Side-chain swaps in a minibinder against ribosomal protein uL18

The target was bacterial uL18, a protein of the large ribosomal subunit. The binding site lay across helices and neighbouring loops, with hydrophobic side chains bordered by charged ones.

Target sequence: MPATSSRQLRHRRLRKKVSGTAERPRLAIHFSGHHITAQVIDDHTGLTLASVHTTEEQFRKEKESRPNVVTSIKVGKLIAERGLAKKIKKIVFDRGGFNYHGKVKALADAARAAGFEF

Starting binder, 73 residues: SDEQLRTLKDFASELYEAIDDDRAARRVARRTLAWLRRNGISVRDAIRVFMEALAPANPEAAERIRRLVLELQ

The two are predicted to dock like this:
Amino acid sequence: MPATSSRQLRHRRLRKKVSGTAERPRLAIHFSGHHITAQVIDDHTGLTLASVHTTEEQFRKEKESRPNVVTSIKVGKLIAERGLAKKIKKIVFDRGGFNYHGKVKALADAARAAGFEF
Amino acid sequence: SDEQLRTLKDFASELYEAIDDDRAARRVARRTLAWLRRNGISVRDAIRVFMEALAPANPEAAERIRRLVLELQ
Repeated sequence: MPATSSRQLRHRRLRKKVSGTAERPRLAIHFSGHHITAQVIDDHTGLTLASVHTTEEQFRKEKESRPNVVTSIKVGKLIAERGLAKKIKKIVFDRGGFNYHGKVKALADAARAAGFEF
Repeated sequence: SDEQLRTLKDFASELYEAIDDDRAARRVARRTLAWLRRNGISVRDAIRVFMEALAPANPEAAERIRRLVLELQ
């Protein structure tokens, strides 16, 4: 199993590609050693409709950019708020090859609780 | 303080990650309680922070953490 964190290899080798549309865009997540990124993407146009990066000042100012559970919850809530502000409610969740536990699950659960449907 | 709040959120994250491993969860909870005692922070106030941080994503896990901390205090 590809246990390495090479996102390019994981993206290429996913058996069932997750694809988003304008009507149900893809919520893509990425965890690095220092940061979390969440994006709502329309794969047909290639446009990112909403995003959250823990490099943003609100995360840096509070030292909450580290990829832990509490930060993941804040990211999940915020990406859902930003998506909903653009009238995006239905999404397809793409964990990007990261295991669905701890942080990933916390992010997804927070996004769902904040109003994303998936 | 702001520094204390950040430390509480760090403990909340550790507890959440450990909650399904009883030995690990108890170890983190004991460290948390020792830190609270040293800093004069009530267990009730710490639990409020934990619940606010974690319940939006998983109220069941947050409740398990609350019970564990109260058990060990």

All structures and binding outcomes described here were computational predictions, and none was measured.

In the starting model, binder helix 1 placed K9 against target E64 and V70, and S13, Y16 and E17 against target V69, with Y16 also reaching A106. From binder helix 3, A53 met target V70 and A57 met I73 and A110. Each design was compared with the parent sequence, meaning the best one found up to that point.

The first design, L54Y, was predicted to bind more weakly than the parent sequence. L54, in binder helix 3, had only grazed target V69, V70 and I73, and with tyrosine there the complex could not be modelled with confidence. A longer, rigid ring with a polar tip may have fitted poorly beside this hydrophobic patch. Leucine was retained.

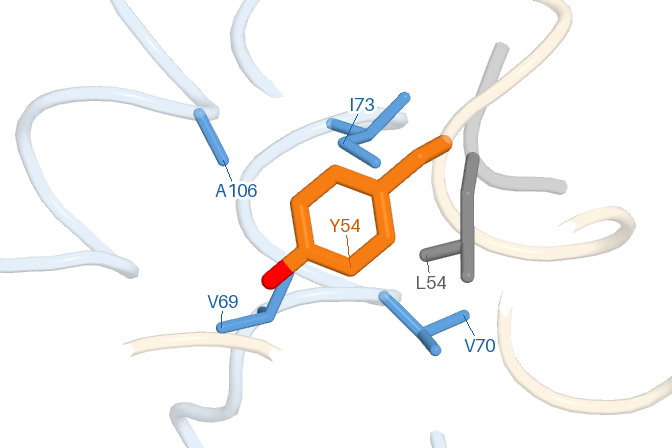
L54Y is shown near target V69, V70, I73 and A106, with the old side chain gray, the new one orange and the target's residues blue. Throughout, dashed lines are the polar contacts of just the one model drawn; the text follows the consensus of the predictions, so the two can differ.

N58Y also weakened predicted binding. N58, in the binder loop following helix 3, had made slight contact with target K105, whereas the tyrosine variant had no reliable placement. Asparagine is compact and suits many turns, so the loss may have reflected the shape of the loop or a lack of room for the ring.

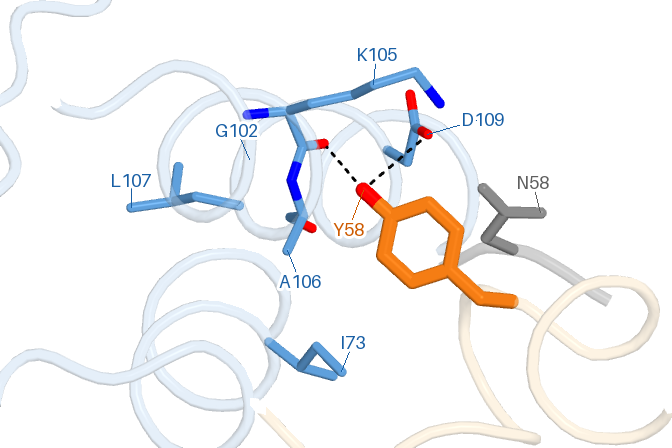
N58Y is shown with surrounding target residues, including I73, K105, A106 and D109.

The double swap D10S/A61K was predicted to bind much more tightly. In binder helix 1, D10 had brushed target R66 and N68, while S10 made no lasting contact. Binder position 61, in helix 4, had no steady contact with the target as either alanine or lysine. The contacts therefore did not explain the gain, and neither swap could be credited separately. Both were carried forward in the new parent sequence.

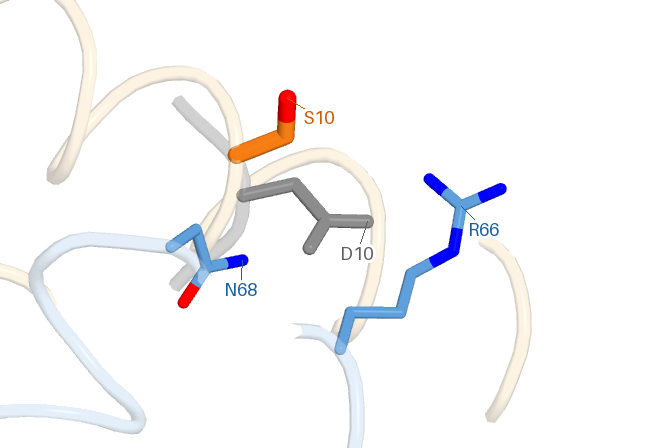
The D10S swap is shown beside target R66 and N68.

With S13W, predicted binding became much weaker. Binder S13 had nestled against target N68 and V69 and formed hydrogen bonds to the backbone of V69 and V70. The tryptophan variant gave no dependable complex. A serine hydroxyl can reach backbone groups only at close range, which suggested that there was too little space here for an indole ring.

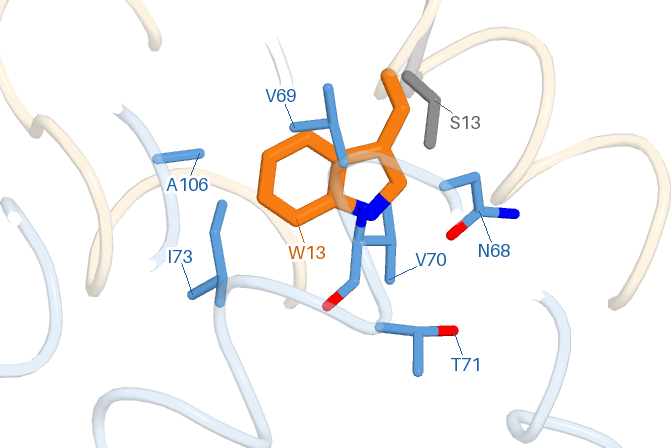
S13W, laid onto the parent's pose, is shown with target residues including N68, V69, V70 and I73.

The more conservative S13N was likewise predicted to bind far more weakly. Asparagine can donate and accept hydrogen bonds, yet no convincing arrangement replaced the serine's contacts with target N68, V69 and V70. Polarity alone was evidently insufficient, perhaps because the amide is larger than a hydroxyl and holds its bonding atoms farther from the helix.

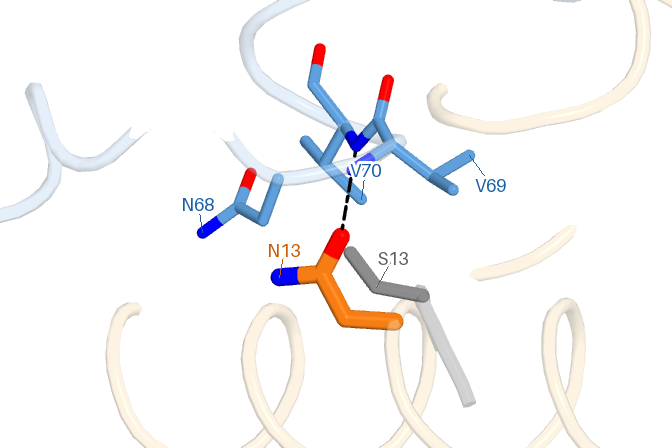
S13N is shown next to target N68, V69 and V70.

A12E, one position earlier in binder helix 1, caused a large loss of predicted affinity. The alanine had lightly touched target V70, and the glutamate variant could not be placed reliably. A carboxylate is costly to remove from water, and a neighbouring valine offers nothing in return, so added charge and length were both plausible causes.

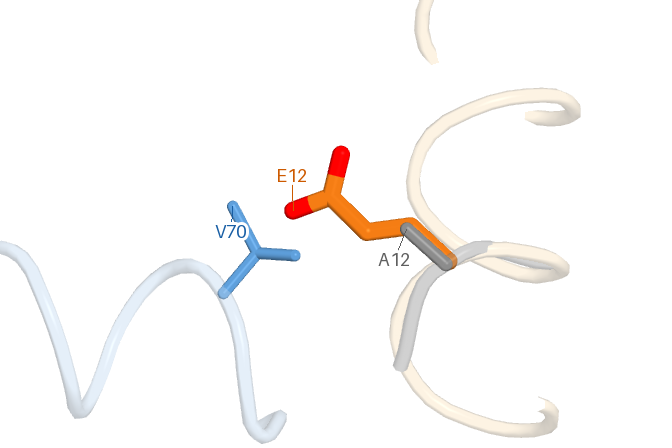
A12E, superimposed on the parent's pose, is shown near target V70.

The Y16D design was expected to bind much more weakly as well. The ring of binder Y16 had rested on target V69 and A106, but with aspartate the binding mode became uncertain. The swap probably took away a broad cover for these nonpolar side chains and left a short, charged group in its place.

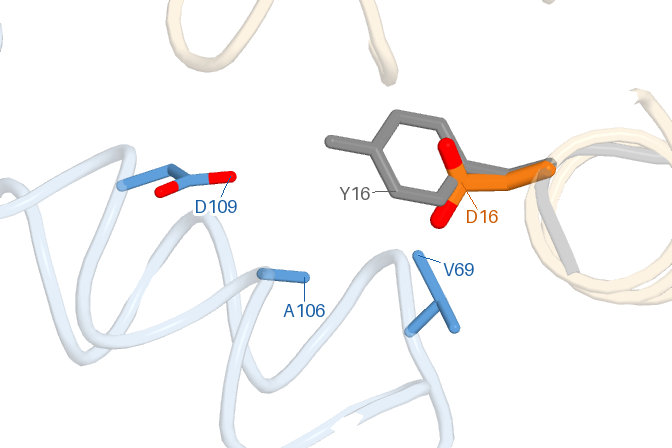
Y16D, laid onto the parent's pose, is shown with target V69, A106 and D109.

For S13D, the prediction was again much weaker binding, with no trustworthy model of the complex. The parent's serine had hydrogen-bonded to the backbone of target V69 and V70. Aspartate can accept such bonds, but it is bulkier and would bring a charge close to both valines. As with tryptophan and asparagine, the result was consistent with a space that suited a very small side chain.

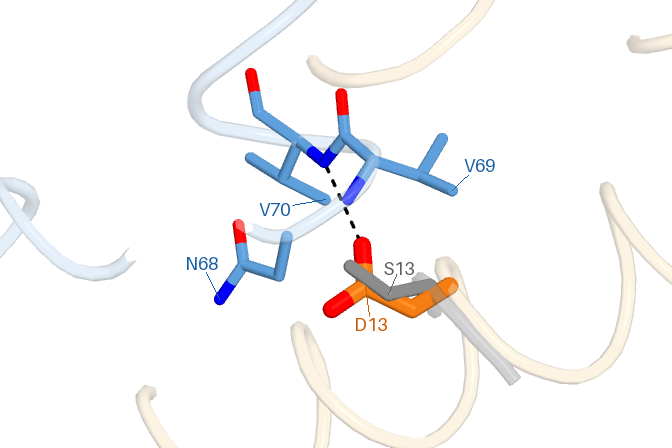
S13D is shown beside target N68, V69 and V70.

K9N was predicted to bind more tightly. K9, in binder helix 1, had lain against target E64 and V70 and formed a salt bridge with E64, while N9 kept only the contact with V70. An exposed salt bridge often contributes little, since water competes for both charges and a flexible lysine must be held still. A short, neutral side chain may also have better suited a surface rich in lysines, although the contacts did not establish the cause. This design became the parent sequence.

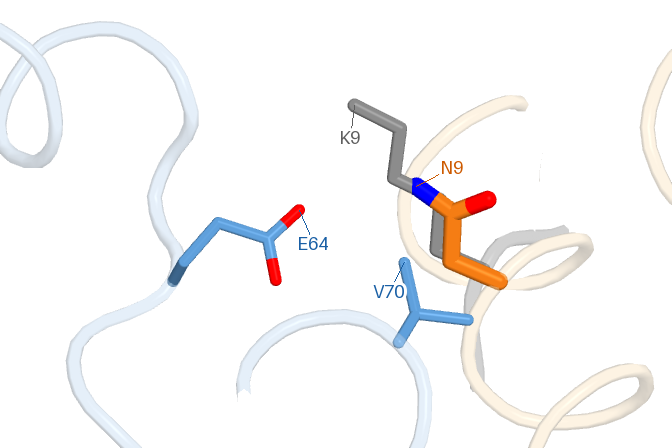
K9N is shown with target E64 and V70.

The S13N/A62V design showed a steep fall in predicted affinity. Binder S13 had still been bonded to the backbone of target V69 and V70, whereas A62, in binder helix 4, had no persistent target contact. The variant lacked a well-defined binding mode. Because S13N alone had already caused a large loss, it was the likely cause, and the effect of valine remained unknown.

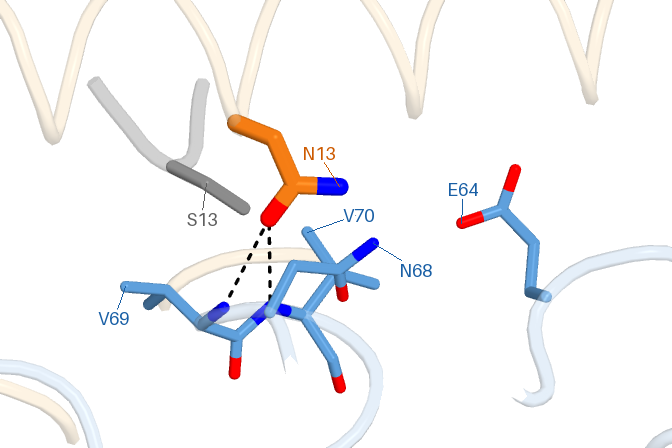
The S13N swap of this pair is shown with target E64, N68, V69 and V70.

N9L/A12P was predicted to bind far more weakly than its parent. Binder N9 had leaned on target V70 and A12 had just reached it, but the variant could not be confidently positioned. Proline lacks the backbone amide hydrogen needed within a helix and may have distorted helix 1. Leucine would ordinarily suit a valine neighbour, but its own effect could not be separated.

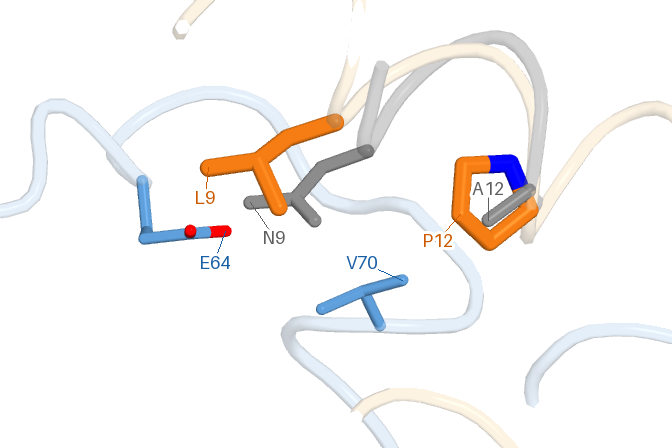
N9L/A12P, superimposed on the parent's pose, is shown near target E64 and V70.

Combining two aromatic swaps in N9F/A57W also made predicted binding much weaker. N9 had contacted target V70, and A57, in binder helix 3, had sat against target I73, D109 and A110. No credible complex emerged for the variant. An alanine touching both of these target helices probably had little room to grow, although the phenylalanine could also have contributed.

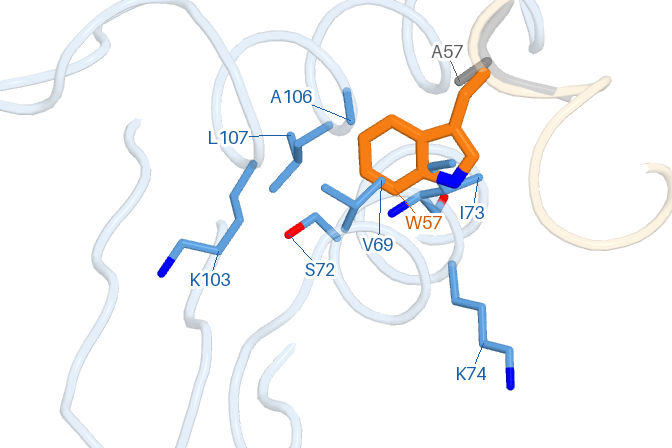
The A57W swap, laid onto the parent's pose, is shown with target residues including V69, I73, K103 and A106.

S13L led to much weaker predicted binding and left the complex poorly defined. Leucine might have complemented target V69, but it could not reproduce the hydroxyl's hydrogen bonds to the target backbone. Aromatic, amide, acidic and aliphatic replacements had now all fared badly at binder position 13. Each was larger than serine and lacked its hydroxyl, so size and hydrogen-bond geometry could both have mattered.

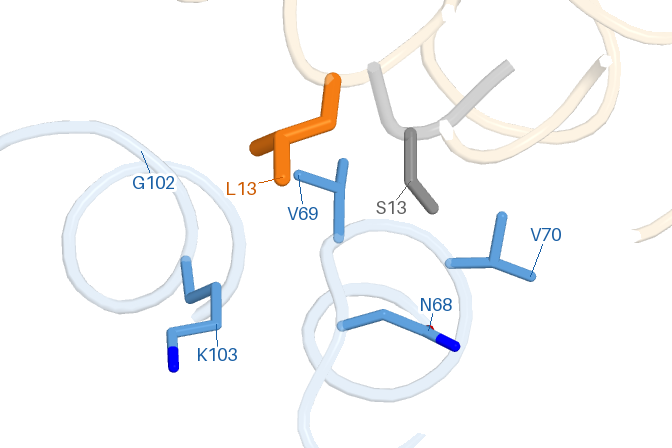
S13L is shown with target N68, V69, V70, G102 and K103.

A12Q/A57E was expected to bind much more weakly, too. Binder A12 had skimmed target V70, and A57 had fitted against I73, D109 and A110, but the variant's position was uncertain. Both swaps put long polar groups beside nonpolar surface, and glutamate at position 57 might also have been repelled by target D109. Either swap, or both, could have been responsible.

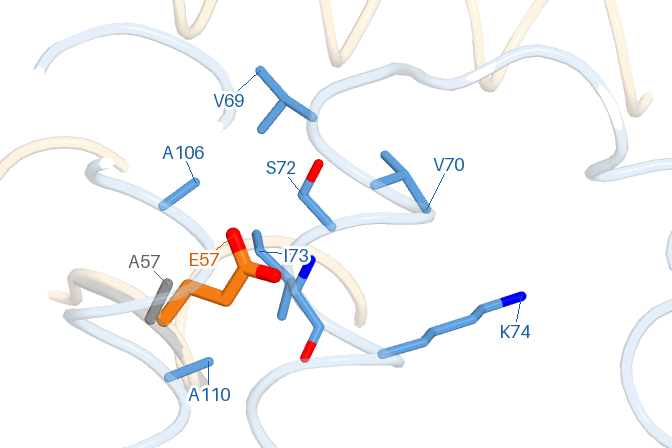
The A57E swap, superimposed on the parent's pose, is shown with target residues including I73, K74, A106 and A110.

For A53F/P56W, both in binder helix 3, predicted affinity dropped sharply. A53 had pressed against target V70, while P56 had made glancing contact with I73, A110 and A113. The variant yielded no reliable binding mode. The two large rings matched the hydrophobic character of this surface but may have held the helices apart, and their separate effects were not resolved.

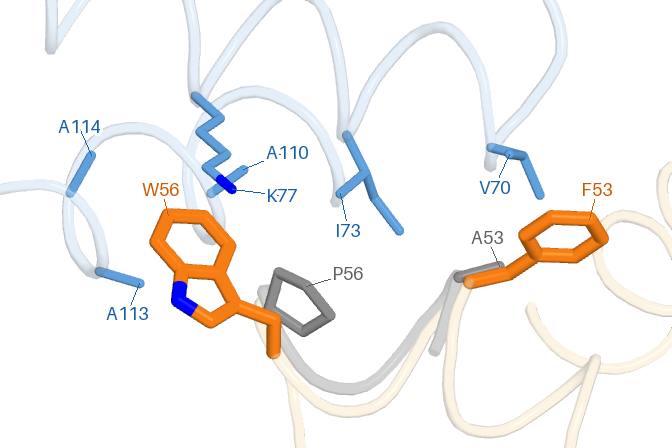
A53F/P56W is shown with target residues including V70, I73, A110 and A113.

N58M was predicted to bind much more weakly. In this parent, binder N58 had only just touched target D109, and the methionine variant had no convincing placement. So slight a contact hardly explained the loss. Since both a rigid tyrosine and a flexible methionine were unfavourable, the loop may have depended on a short, polar residue.

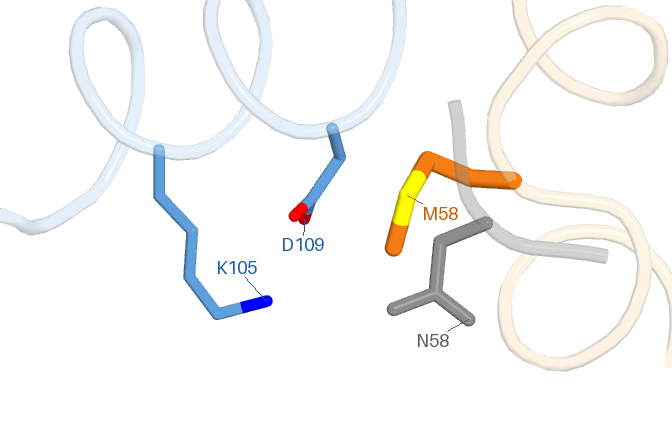
N58M is shown near target K105 and D109.

R6N was predicted to bind more tightly. R6, in binder helix 1, had lain against target K63, bringing positive charges together. N6 instead formed a hydrogen bond to the backbone of target K61, and binder D2 gained a contact and a salt bridge with that same lysine. Removing the repulsion probably let this end of the helix settle against the target loop. The swap was kept.

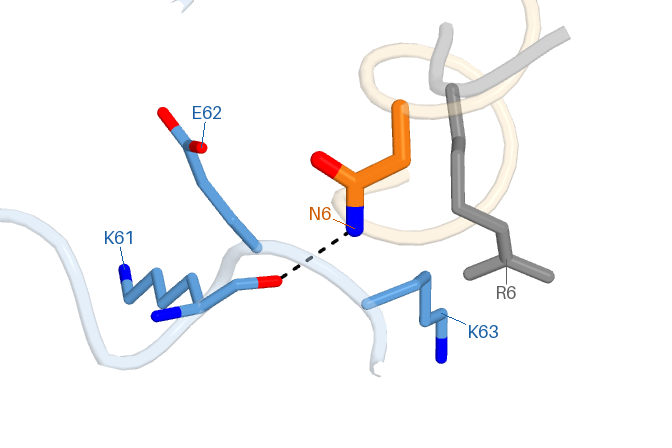
R6N is shown beside target K61, E62 and K63.

The best design overall thus carried R6N/K9N/D10S/A61K. It was predicted to bind much more tightly than the starting binder, and its interface was modelled with confidence.

Final sequence: SDEQLNTLNSFASELYEAIDDDRAARRVARRTLAWLRRNGISVRDAIRVFMEALAPANPEKAERIRRLVLELQ

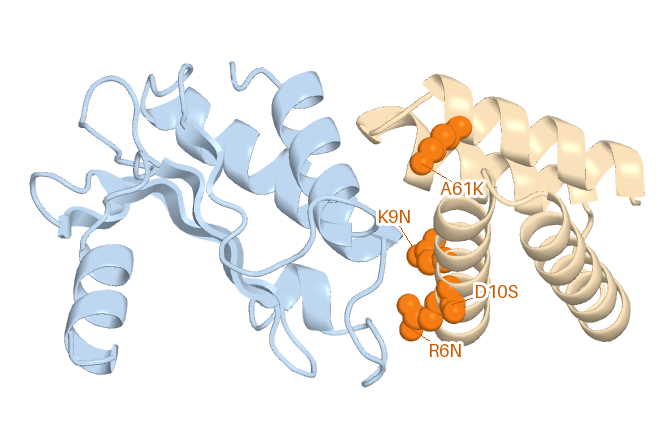
The final complex is shown with the target pale blue, the binder pale orange and the side chains that differ from the start as orange spheres.

The predictions favoured a binder that fitted closely around target V69 and V70. At the centre, binder position 13 needed a small hydroxyl side chain, serine, to hydrogen-bond with target N68 and the backbone of both valines. Y16 provided an aromatic surface against V69, alongside E17, while A53 on target V70 and A57 on I73 and A110 offered compact nonpolar contacts. Toward the start of helix 1, the models preferred neutral asparagines to long, positive side chains, with N9 touching V70, N6 bonding to the backbone of target K61, and acidic D2 pairing with that lysine. S10 and the binder's own K61 were favoured as a pair, for reasons that remained unclear.

The predictions argued against enlarging S13, placing acidic residues at binder positions 12 or 16, putting a positive charge beside target K63, and replacing L54 or N58 with longer side chains. Bulky or charged residues at positions 53, 56 and 57, and proline at 12, also appeared best avoided, although that evidence came only from paired swaps.